Substitutions in an antibody Fv against a PP4R3 EVH1-like domain

The target, a PP4R3 EVH1-like domain-containing protein from Bilateria: MSDTRRRVKLYALNAERQWDDKGTGHVSSTYVERLKGVSLLVRAESDGSLLLESRIQSDTSYQKQQETLIVWSEGDNFDLALSFQEKAGCDEIWEKICQWFGIVVKLQAEFRKKS

The starting Fv, heavy chain (HC) and light chain (LC) variable domains: VH: DVQLQESGPSLVKPSQTLSLTCSVTGDSIKNKGWSWIRKFPGNRLEYMGFVADEVFIFYNPSLKSRISITRDTSKNQYYLDLNSVTTEDTATYYCANQSLVYWGQGTLVTVSA VL: DIVLTQSPATLSVTPGNSVSLSCRASQSVGKRLHWYQQKSHESPRLLIKYASTLESGIPSRFSGSGSGTDFTLSINSVETEDFGMYFCQQDLFGLFTFGGGTKLEIK

The site lay mostly on strands, taking in K9, Y11, R17, Q18, W19, L69, V71 and D79, along with loop residues such as Q66 and N77. Residues marked HC or LC are the binder's, and unmarked ones the target's. Numbering runs sequentially along each chain. All structures and effects here were predicted, and none was measured.

The first mutant combined F to P at HC position 56 (CDR-H2) with Y to P at LC position 50 (CDR-L2). HC F56 had packed against Y11, W19, L69 and A81, and LC Y50 against R17 and N77. Following these substitutions, the complex showed severely impaired predicted binding. No reliable pose emerged. Proline removes the aromatic rings and constrains the backbone, so either change could have been responsible.

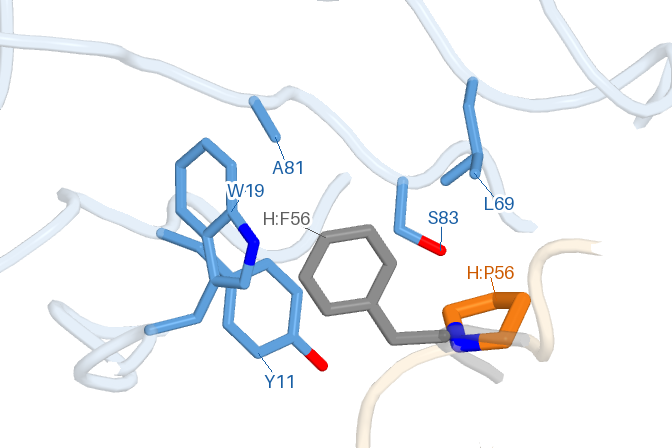
F to P at HC 56, overlaid on the earlier pose near Y11, W19, L69 and A81, with the old side chain gray, the new one orange and target residues blue. Here and below, any dashes link polar atoms that lie close in one sampled model; the text follows the consensus of the predictions, so the two can differ.

Next came F to V at HC position 56 alone, replacing the ring that lay on Y11, W19, L69 and A81. This binder was predicted to bind far more weakly. It could not be placed with confidence, probably because short, β-branched valine did not reach across this hydrophobic patch.

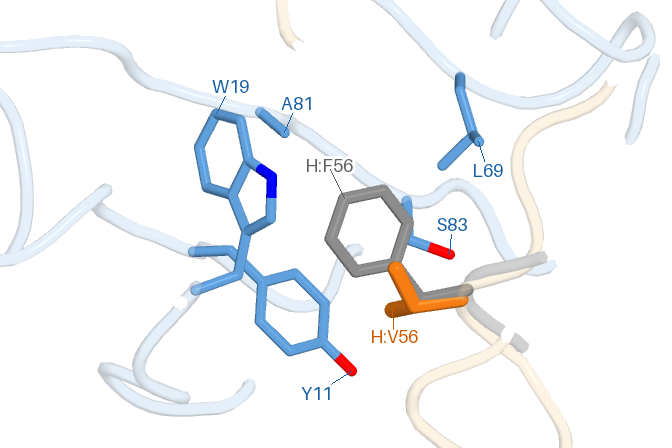
F to V at HC 56, with Y11, W19, L69 and A81.

F to Y at HC position 50 added a hydroxyl to a CDR-H2 ring that rested on W19. The mutant was expected to bind less strongly than the running best, still the starting design. Tyrosine kept the W19 contact, while HC S99 gained a hydrogen bond to the E16 backbone and LC R32 left N77. These shifts did not clearly explain the loss, though the hydroxyl may have been awkward to bury.

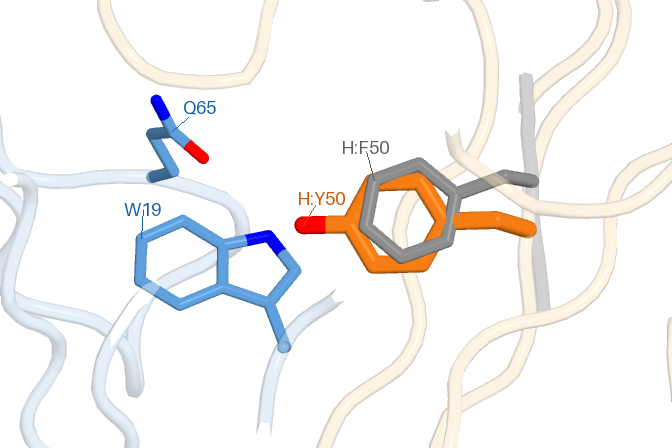
F to Y at HC 50, with W19 and Q65.

V to A at HC position 55 was paired with G to M at LC position 94 (CDR-L3). HC V55 had touched K9 and made a backbone hydrogen bond to S83; LC G94 had no stable contact. The modelled complex showed improved binding, and both substitutions were carried forward. Alanine lost K9 but kept the S83 bond. Methionine packed against Q65 and V71, its backbone bonding to Q63, and the HC I57 backbone gained a bond to Q66. Filling space beside V71 plausibly helped, although neither change was tested alone.

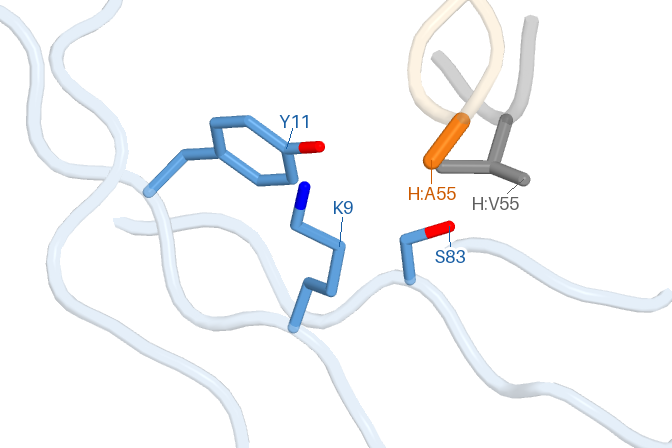
V to A at HC 55, with K9, Y11 and S83.

The next mutant carried F to L at HC position 56 and K to N at LC position 31 (CDR-L1). The phenylalanine had covered Y11, W19, L69 and A81, whereas the lysine had no lasting contact. This binder was predicted to bind more strongly and became the running best. Leucine retained Y11, W19 and L69, asparagine hydrogen-bonded to N77, and HC A55 settled against K9. The patch apparently did not require an aromatic ring, but the gain could have come from either substitution.

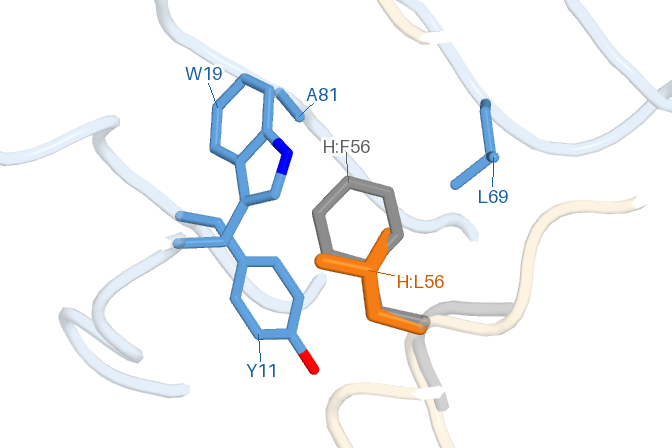
F to L at HC 56, with Y11, W19, L69 and A81.

L to V at HC position 56 then shortened the side chain lying on Y11, W19 and L69. Computed binding was far weaker than for the running best. Once again valine gave no dependable pose. Since it is only one carbon smaller than leucine, reach and branching seemed to matter as well as hydrophobicity.

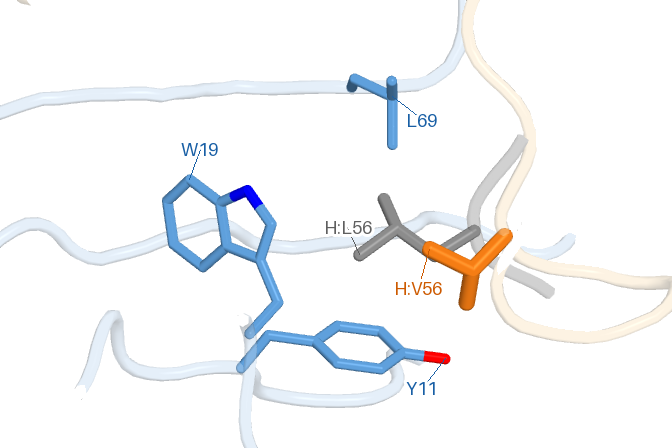
L to V at HC 56, overlaid on the earlier pose near Y11, W19 and L69.

F to L at HC position 58 came with R to G at LC position 32. HC F58 had packed against Q66, while LC R32 had touched N77 and formed a salt bridge with D79. The complex showed greatly impaired predicted binding. Leucine still reached Q66, but glycine held no steady contact. HC I57 also lost its bond to Q66, and HC S99 let go of R17. The missing salt bridge was a likely cause, though the leucine may have contributed.

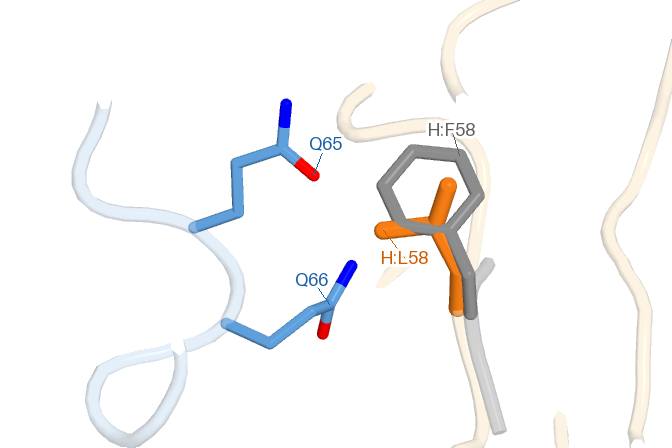
F to L at HC 58, with Q65 and Q66.

Q to W at HC position 98 (CDR-H3) replaced a glutamine that packed against Q18 and W19 and bonded to the R17 backbone. This binder was expected to bind about as strongly as before and was not kept. Tryptophan lay against L13, R17 and W19, but HC F50 lost W19. R17 exchanged its hydrogen bonds with HC S99 and LC H34 for one with LC Y50, and sat near the like-charged LC R32. The gains and losses seemed to cancel.

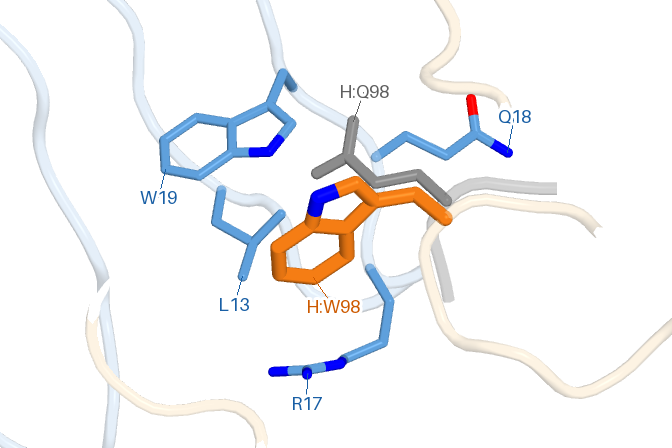
Q to W at HC 98, with L13, R17, Q18 and W19.

V to L at HC position 101 lengthened a CDR-H3 residue that only grazed R17. The mutant's predicted binding roughly matched that of the running best, which stood. Leucine made no persistent contact, suggesting that the position was peripheral.

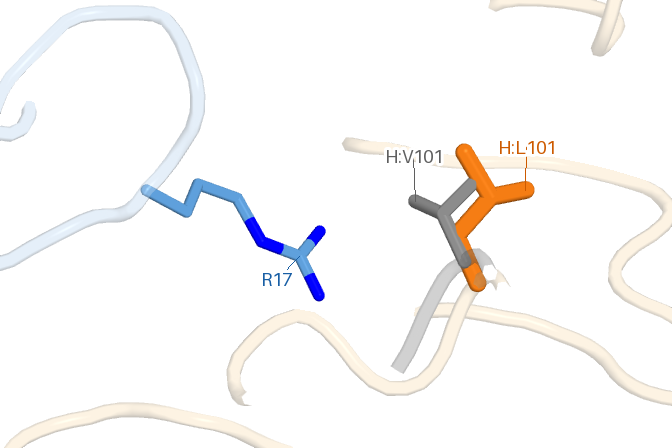
V to L at HC 101, with R17.

A to F at HC position 52 put a ring where alanine had made no regular contact. Following this substitution, the modelled complex showed improved binding, and it became the running best. Phenylalanine packed against Y11, W19 and D21. HC D53 regained a salt bridge with K9 seen in the starting design, and HC Q98 bonded to the W19 backbone. The ring probably filled vacant space beside the target's aromatic pair, and as the only substitution it could be credited with the gain.

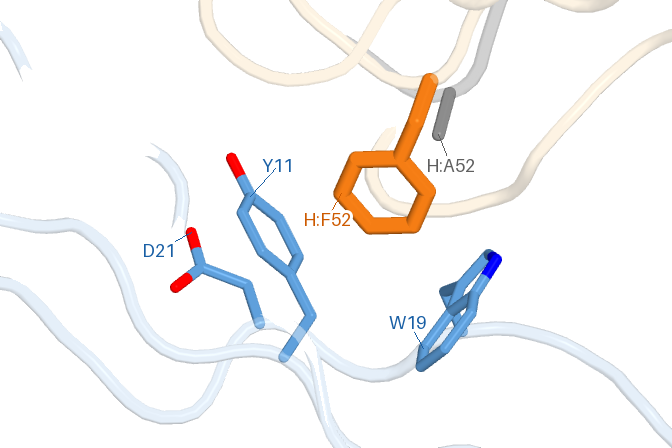
A to F at HC 52, with Y11, W19 and D21.

L to E at HC position 56 was combined with Y to F at LC position 50. The leucine had contacted Y11, W19 and L69, and the tyrosine R17 and N77. This binder was predicted to bind much more weakly, and its pose was unresolved. Burying a carboxylate on the hydrophobic patch seemed a likelier cause than losing a hydroxyl, but the two were not separated.

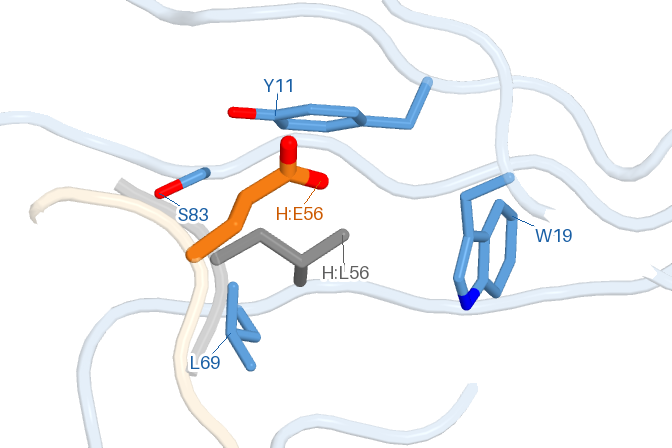
L to E at HC 56, overlaid on the earlier pose near Y11, W19 and L69.

Another mutant joined K to F at HC position 32 (CDR-H1) with S to D at HC position 99. HC K32 had brushed Q18, and HC S99 had both packed against R17 and bonded to it through the backbone. The pair was computed to bind less strongly than the running best. Phenylalanine packed against Q18, while aspartate touched R17 without that bond or a salt bridge. HC Q98 lost Q18 and its bond to W19, and HC F52 lost D21. Either substitution may have unsettled CDR-H3.

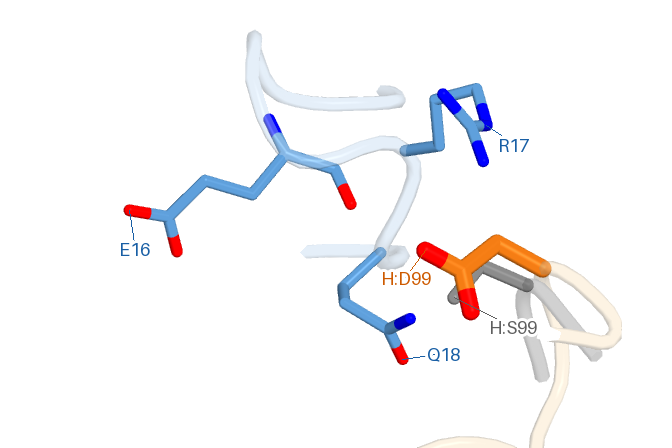
S to D at HC 99, with E16, R17 and Q18.

F to L at LC position 93 and M to L at LC position 94 altered CDR-L3. LC F93 had spanned S61, Q63, V71 and W72, and LC M94 by then lay on W19 and V71. The complex showed essentially unchanged predicted binding, so neither was retained. LC L93 traded S61 for S73 and made a backbone bond to D79, while LC L94 kept the methionine's partners. HC F58 and HC Q98 lost contacts, but leucine appeared to cover this surface adequately.

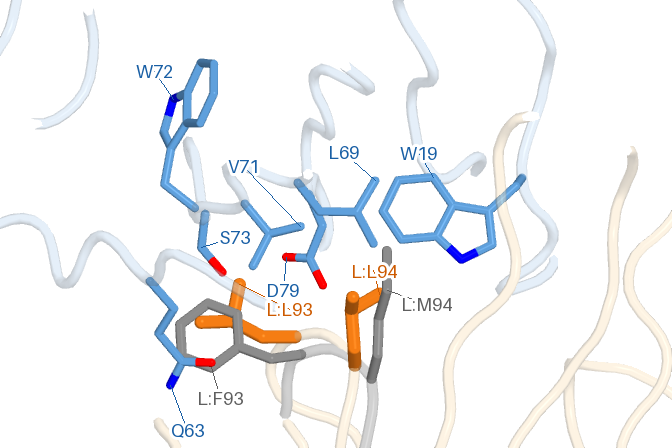
F to L at LC 93 and M to L at LC 94, with W19, Q63, V71, W72, S73 and D79.

H to E at LC position 34 (CDR-L1) replaced a histidine that packed against R17 and hydrogen-bonded to it. This binder was expected to bind about as strongly as before and was not adopted. Glutamate formed a salt bridge with R17, and LC R32 lost N77. With LC D91 already pairing with R17, another acid perhaps only repaid the cost of shedding its water.

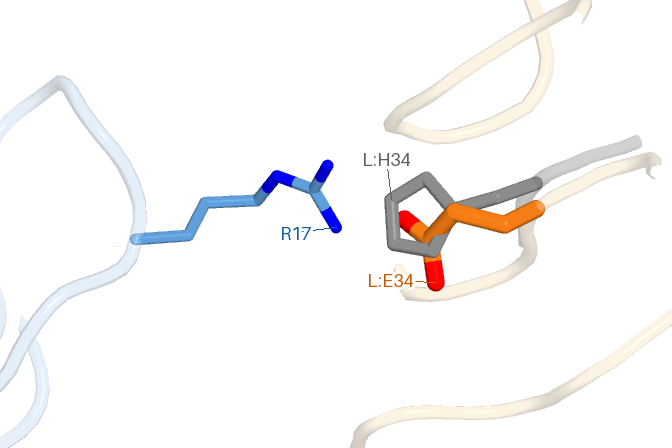
H to E at LC 34, with R17.

Y to S at LC position 50 was tested with D to Q at LC position 91 (CDR-L3), replacing the ring on R17 and N77 and the acid paired with R17. Predicted binding was about level with the running best, which stayed in place. Serine scarcely reached either partner, and glutamine hydrogen-bonded to R17. LC H34 lost its bond to R17, but new contacts from LC R32 to S73 and LC F93 to D79 may have compensated.

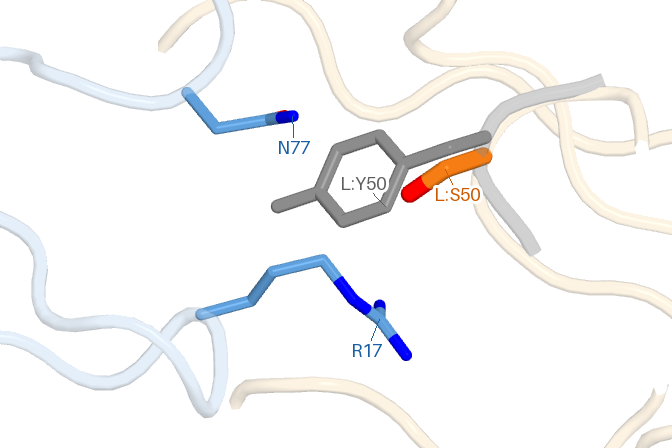
Y to S at LC 50, with R17 and N77.

The best design overall carried HC F52, HC A55, HC L56, LC N31 and LC M94. It had a confidently modelled interface and was predicted to bind far better than the start.

Its sequence: VH: DVQLQESGPSLVKPSQTLSLTCSVTGDSIKNKGWSWIRKFPGNRLEYMGFVFDEALIFYNPSLKSRISITRDTSKNQYYLDLNSVTTEDTATYYCANQSLVYWGQGTLVTVSA VL: DIVLTQSPATLSVTPGNSVSLSCRASQSVGNRLHWYQQKSHESPRLLIKYASTLESGIPSRFSGSGSGTDFTLSINSVETEDFGMYFCQQDLFMLFTFGGGTKLEIK

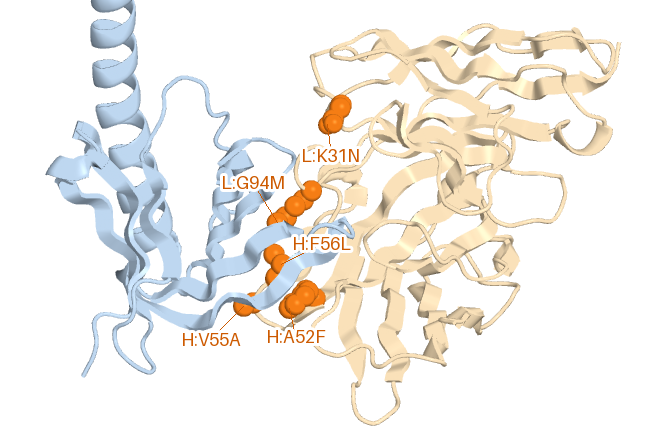
The whole final complex, with the target pale blue, the binder pale orange and side chains that differ from the start as orange spheres.

The predictions favored hydrophobic cover of Y11, W19 and L69 by CDR-H2: leucine or phenylalanine at HC 56, phenylalanine at HC 52, and phenylalanine over tyrosine at HC 50. Around this core, the best model had HC D53 paired with K9 and backbone bonds to S83 and Q66. Nonpolar side chains at LC 93 and LC 94 suited the V71 surface. R17 accepted several polar arrangements, with no predicted benefit from an extra acid. The clearest thing to avoid was valine at HC 56. Proline or glutamate there, loss of the LC R32 salt bridge to D79, and aspartate at HC 99 were also disfavored, though each was seen only alongside another substitution.